# Side-chain swaps in a minibinder against an NTP transferase domain

A phenylalanine in a proline-flanked loop marks this site on an NTP transferase domain-containing protein from the Rhizobium/Agrobacterium group. All structures and binding outcomes here are computed, and none is measured.

Target: GLQHFRDHPSGASHMLTAPSDSPFFPDDLASKLLDHLPDENTIVIAASKGQVHPVFALWPLALVEDLENWLAEDDNRRIRSFLARHPTIGVSFPPVESATSSIDPFFNINTPEELSQAQTFLKSLTP

Starting binder: MLIFQILIGKKLSDEEKKEIKREIKIQMKATKEDFIKLGEDEKKVEKVFKKIEKEYNKMGDDYSIKAIDFIYSFSRGLLELR

In silico complex, binder last:
Amino acid sequence: GLQHFRDHPSGASHMLTAPSDSPFFPDDLASKLLDHLPDENTIVIAASKGQVHPVFALWPLALVEDLENWLAEDDNRRIRSFLARHPTIGVSFPPVESATSSIDPFFNINTPEELSQAQTFLKSLTP
Amino acid sequence: MLIFQILIGKKLSDEEKKEIKREIKIQMKATKEDFIKLGEDEKKVEKVFKKIEKEYNKMGDDYSIKAIDFIYSFSRGLLELR
């Protein structure tokens, strides 16, 4: 089994989270968040238009168990309280541009209207 | 909504990479099955997930960057399925 790994250090320092319902997120998300990472204890969160998006973040591994407990209750106020208790940096990302329009990179799809908006923008990206 | 959790580090072991990739495969398969259960056109679902599986298979030694490509392809595939 795994006993031969007892003398090998883990190479992981953070966990990247990203949702499946944001089809336009930046393809440089991971690299840009990592470029701003100051140490192993800091949360790095993606932002746009002055708002942070906690679902798009690098989380110190030491915090993952606590984070999962906080997220299980699906309460935005609890995630903001959690973030306030830990070193946190926001990294801003620009809008996603097409020839005719733009969309927030962290736009997510929760409603039929948002689905229609996403489908329209996707068509504007393809000739 | 699925939230992908991907370990990031400068020196991930081969075993850690295999475990992360295994967990992603489980989530991908479960999502595909859910779309079929919800009555989506099975041929359309298979076509979309075949593209997603190509990106999954590219996750090798350059894991961190290729995982983002996979998540991006996954998100776009789900949008195509509605």

The 82-residue binder lays its first strand along target residues 13 to 20, and its third helix covers that phenylalanine, F25. Each step alters the best design so far, called the template.

## 1. Positions 10 and 82

The swaps are K to S at position 10, whose backbone hydrogen-bonds with target G11, and R to Y at position 82, which rests on target L115. The binder is predicted to bind about as before, so the template stays. S10 keeps no steady contact, while Y82 still meets L115. Neither original side chain appears essential.

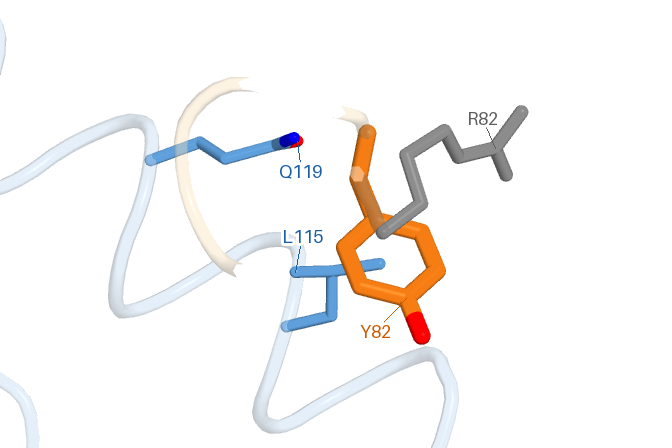
R to Y at position 82 near target L115 and Q119, with the old side chain gray, the new orange and the target blue. Dashes in these pictures mark polar contacts in a single prediction; the discussion ignores those that don't recur across predictions.

## 2. Positions 16 and 76

E to P at position 16 replaces a hydrogen-bond partner of target S10. R to K at position 76 replaces a residue that bonds to target P23's backbone and touches F24 and L122. The variant shows reduced predicted binding and has no reliable pose. Proline may disrupt the first helix, or lysine may poorly imitate arginine's flat, hydrogen-bonding tip.

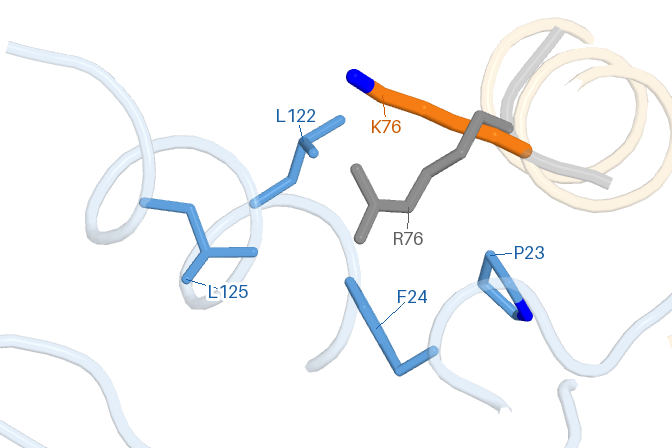
R to K at position 76, overlaid on the template's pose, with target P23, F24 and L122.

## 3. Positions 4 and 72

F to R at position 4 alters a residue that pairs with target A18's backbone and touches S20. Y to L at position 72 alters a neighbor of target F25. The pair is computed to be roughly neutral and is not kept. R4 retains the backbone pairing but leaves S20, and L72 touches F25 and D27. Neither position seems to need a ring.

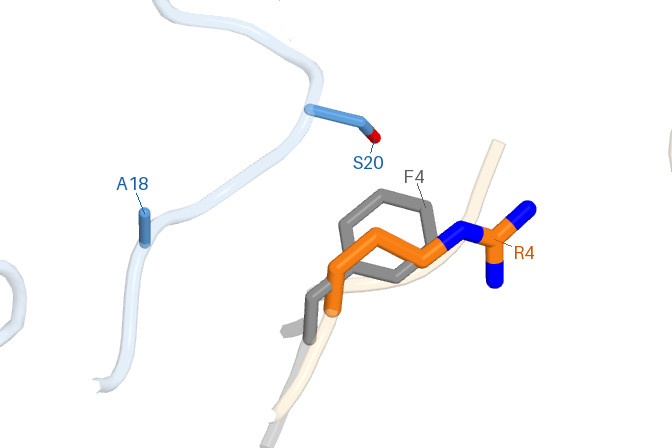
F to R at position 4, with target A18 and S20.

## 4. Positions 3 and 8

I to S at position 3 replaces a contact with target T17 and V55. I to K at position 8 alters a residue that pairs with target S13 and H14 and nestles against L16, L34 and L58. The variant is predicted to perform worse than the template, and its placement is uncertain. Both swaps remove hydrophobic bulk, and a charge among leucines is probably costly.

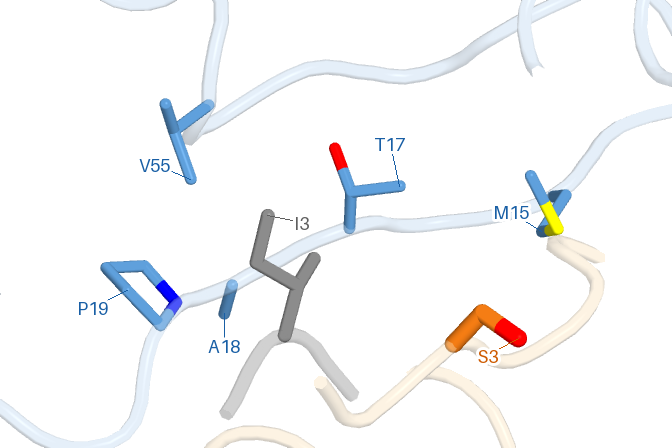
I to S at position 3, overlaid on the template's pose, with target T17 and V55.

## 5. Positions 7, 8 and 10

The swaps are L to F at position 7, beside target A12; I to Q at position 8, in the target's leucine patch; and K to Q at position 10, paired with target G11. The prediction is a worse binder, with no dependable pose. Since position 10 tolerates serine, polar Q8 and bulky F7 are the likelier causes.

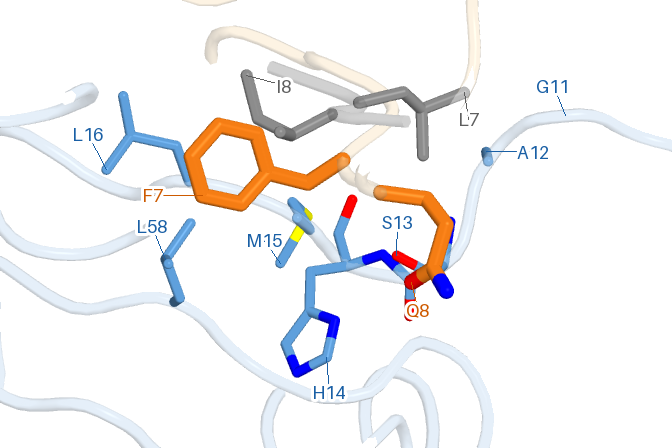
L to F at position 7 and I to Q at position 8, overlaid on the template's pose, with target A12, H14, L16 and L58.

## 6. Positions 4, 11 and 76

F to A at position 4 trims the ring beside target S20. K to R at position 11 alters a residue grazing target S10 and G11, and R to N at position 76 shortens the partner of target P23. The binder is now expected to bind less readily, and no pose is trustworthy. Losing R76's reach is a plausible cause, as in step 2, though it is never tested alone.

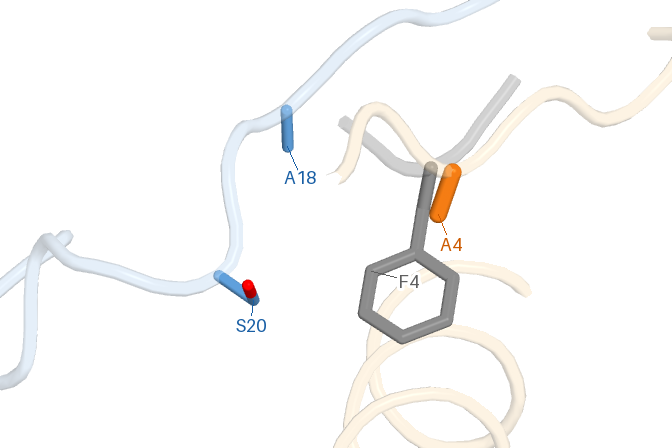
F to A at position 4, with target A18 and S20.

## 7. Positions 6, 8 and 16

This step combines I to V at position 6, backbone-paired with target L16; I to K at position 8, among the target's leucines; and E to D at position 16, bonded to target S10. The variant shows weaker predicted binding and cannot be placed with confidence. The valine and aspartate swaps are conservative, so suspicion falls on K8.

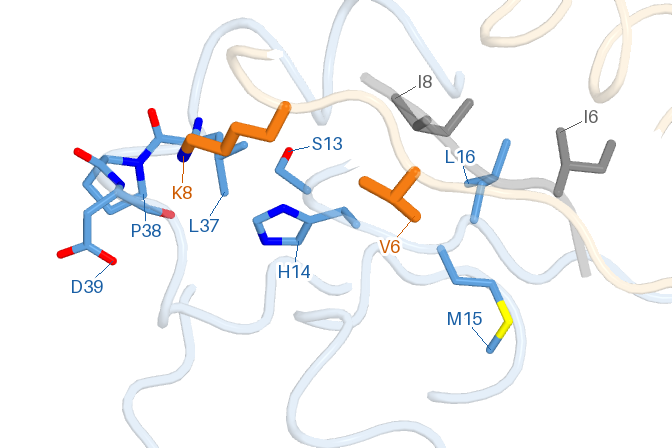
I to V at position 6 and I to K at position 8, overlaid on the template's pose, with target H14, M15 and L16.

## 8. Positions 4 and 8

F to W at position 4 enlarges the ring beside target S20, and I to S at position 8 shrinks the side chain facing target L16, L34 and L58. The pair is a predicted loss for binding, with an unresolved pose. Lysine, glutamine and serine at position 8 all accompany losses, suggesting that the patch needs a nonpolar partner.

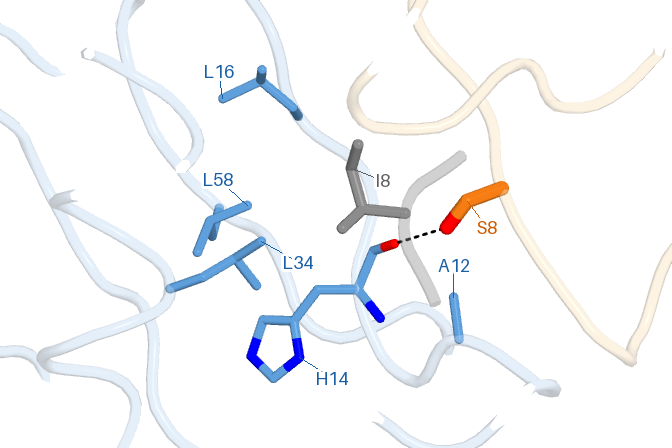
I to S at position 8, with target L16, L34 and L58.

## 9. Positions 7 and 19

L to P at position 7 alters a contact with target A12, and E to R at position 19 alters a residue with no steady partner. The variant is predicted to outperform the template and replaces it. P7 sits against target F5, P9 and M15, while R19 hydrogen-bonds to target D7's backbone. Together they appear to recruit the target's N-terminal segment.

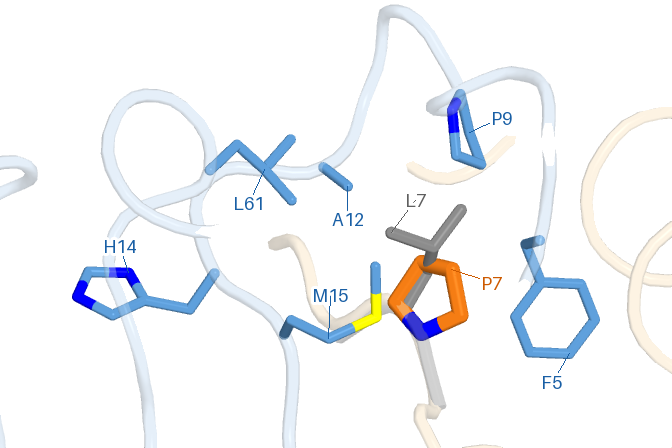
L to P at position 7, with target F5, P9, A12 and M15.

## 10. Positions 4, 16 and 72

The swaps are F to L at position 4, paired with target A18; E to D at position 16, now contacting target P9, S10 and G11; and Y to K at position 72, resting on target F25. The prediction is a better binder, which becomes the template.

L4 and D16 keep their bonds to the target's backbone. K72 lies along target P23, F24 and F25, bonds to F25's backbone and forms a salt bridge with D27. A nonpolar stem with a charged tip suits this aromatic, acidic loop, although the three swaps share the credit.

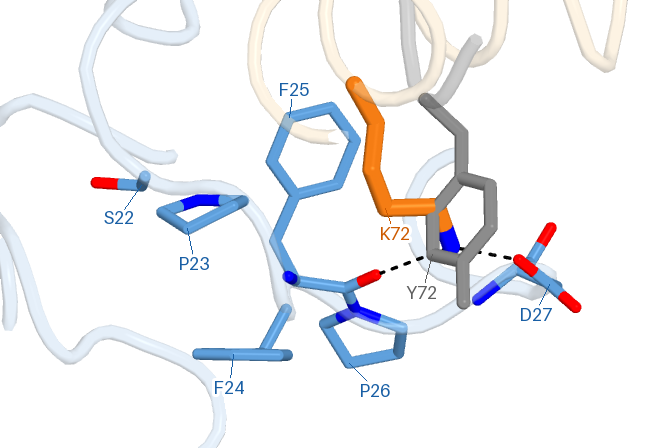
Y to K at position 72, with target P23, F24, F25 and D27.

## 11. Positions 79 and 80

L to P at position 79 alters a residue lodged among target P23, A118, Q119 and L122. E to R at position 80 alters another neighbor of L122. The binder is now predicted to bind far less readily. P79 retains only L122, R80 has no steady contact, and binder K72 leaves P23 and F24. Proline probably distorts the helix as well as removing leucine's packing.

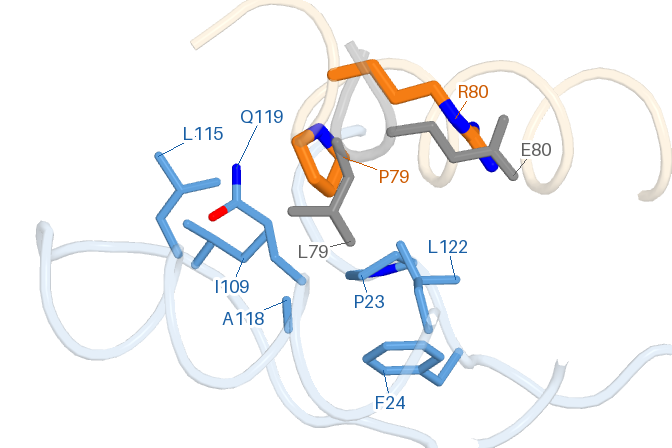
L to P at position 79 and E to R at position 80, with target P23, A118, Q119 and L122.

## 12. Positions 19, 64 and 69

The swaps are R to E at position 19, which contacts target D7 and P9; S to G at position 64, which has no steady partner; and D to K at position 69, near the like-charged target D27. The variant shows essentially unchanged predicted binding and is set aside. E19 loses the hydrogen bond, while K69 touches D27. Either R19 matters little or relief of charge repulsion offsets its loss.

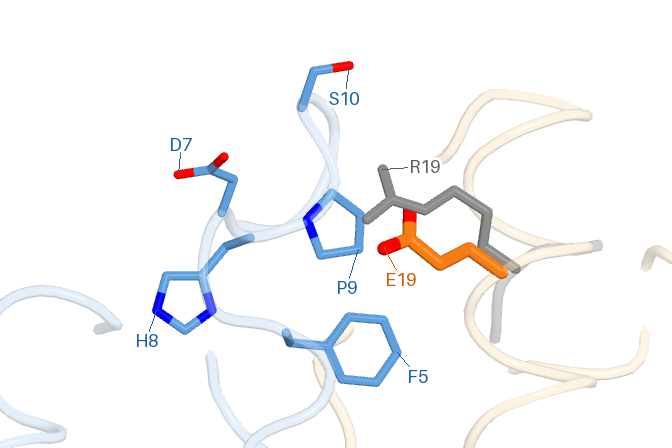
R to E at position 19, with target F5, D7 and P9.

## 13. Positions 4 and 7

L to F at position 4, paired with target A18, and P to L at position 7, against target P9 and M15, restore two starting residues. The result is a large predicted loss. F4 regains target S20, but L7 only brushes M15 and its surroundings, and binder I71 leaves S20. Proline's fit probably matters, though the returning ring may also crowd I71.

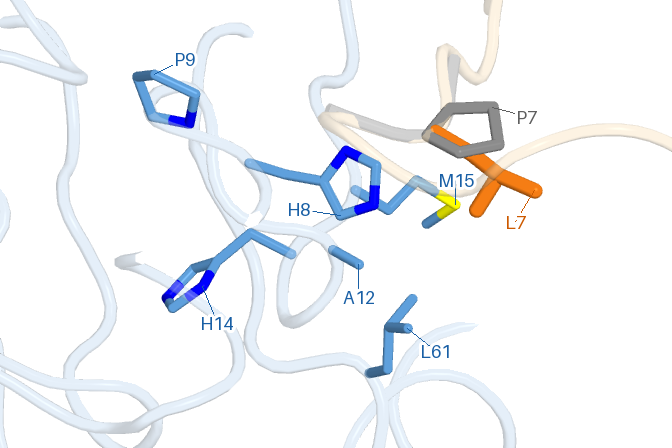
P to L at position 7, with target P9, H14, M15 and L61.

## 14. Positions 72 and 75

K to Q at position 72 removes the charge paired with target D27, and S to L at position 75 enlarges a residue against target P23. The variant is predicted to perform far worse than the template. Q72 hydrogen-bonds to D27 but leaves P23 and F24, and L75 touches S20, P23 and F25. The salt bridge is gone, and leucine may wedge the helix away from the loop.

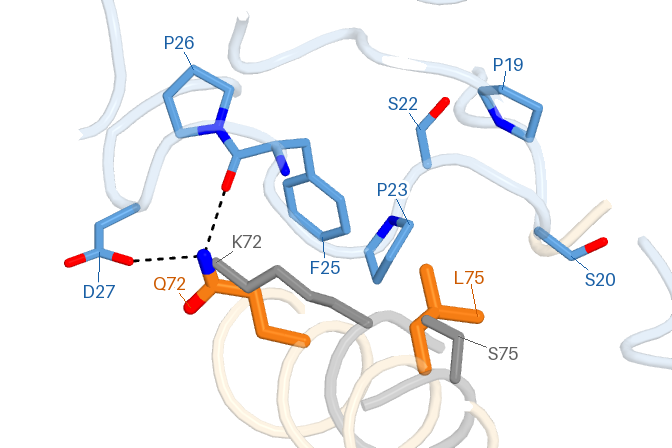
K to Q at position 72 and S to L at position 75, with target S20, P23, F25 and D27.

## 15. Positions 64 and 73

S to G at position 64 and S to K at position 73 both alter residues without steady target contact. The prediction is a better binder, and it becomes the template. Neither new residue engages the target, and binder R82 leaves target L115, so the contacts do not explain the gain.

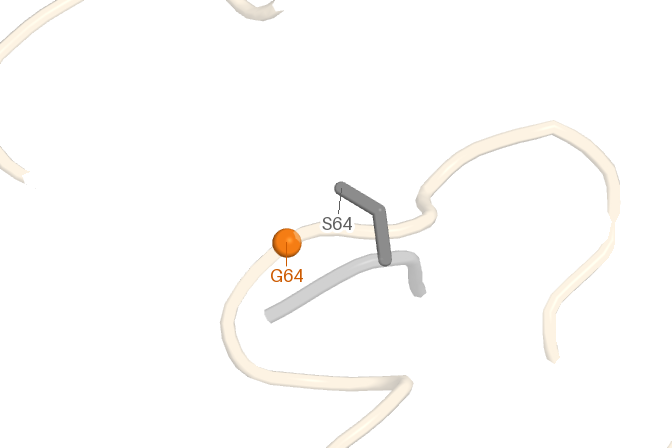
S to G at position 64, with the old binder overlaid on the new pose and no target residue close enough to draw.

## 16. Positions 23, 71 and 75

The swaps are E to I at position 23, without a steady partner; I to F at position 71, against target S20 and F25; and S to I at position 75, which touches target D21 and P23 and bonds to S22's backbone. The binder is now expected to bind much less readily. I23 stays unengaged, F71 loses F25, and I75 keeps only P23. As in step 14, added bulk here may crowd the loop.

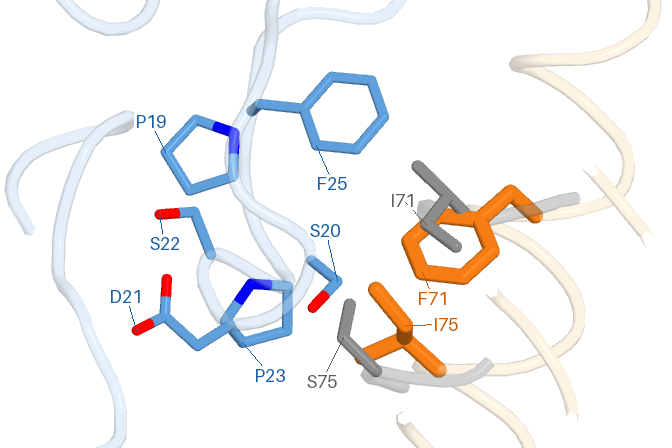
S to I at position 75 and I to F at position 71, with target S20, S22, P23 and F25.

## What the predictions favor

The best design comes from step 15 and carries L4, P7, D16, R19, G64, K72 and K73. Its interface is modelled with confidence, and its predicted binding is far better than the start's.

Final binder: MLILQIPIGKKLSDEDKKRIKREIKIQMKATKEDFIKLGEDEKKVEKVFKKIEKEYNKMGDDYGIKAIDFIKKFSRGLLELR

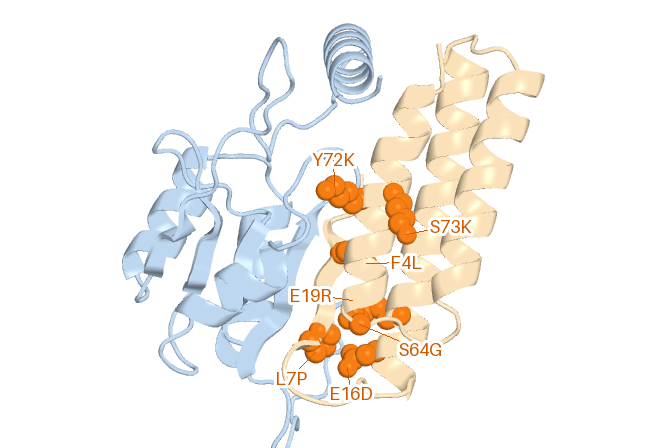
The final complex, with the target pale blue, the binder pale orange and side chains that differ from the start as orange spheres.

Because swaps always come in groups, each positional preference is an inference. Along the binder's strand, the predictions favor backbone pairing at positions 2, 4, 6 and 8, nonpolar I3 against target T17 and V55, proline at position 7 against target M15, and hydrophobic I8 against target L16 and L34.

On the third helix, they favor aliphatic I68 and I71 over target F25, positively charged K72 reaching target D27, and small, polar S75 beside target S22. Long R76 and hydrophobic L79 span target P23 and L122. The predictions disfavor polar residues at position 8, bulk at position 75, replacement of R76, and proline at helical positions 16 and 79.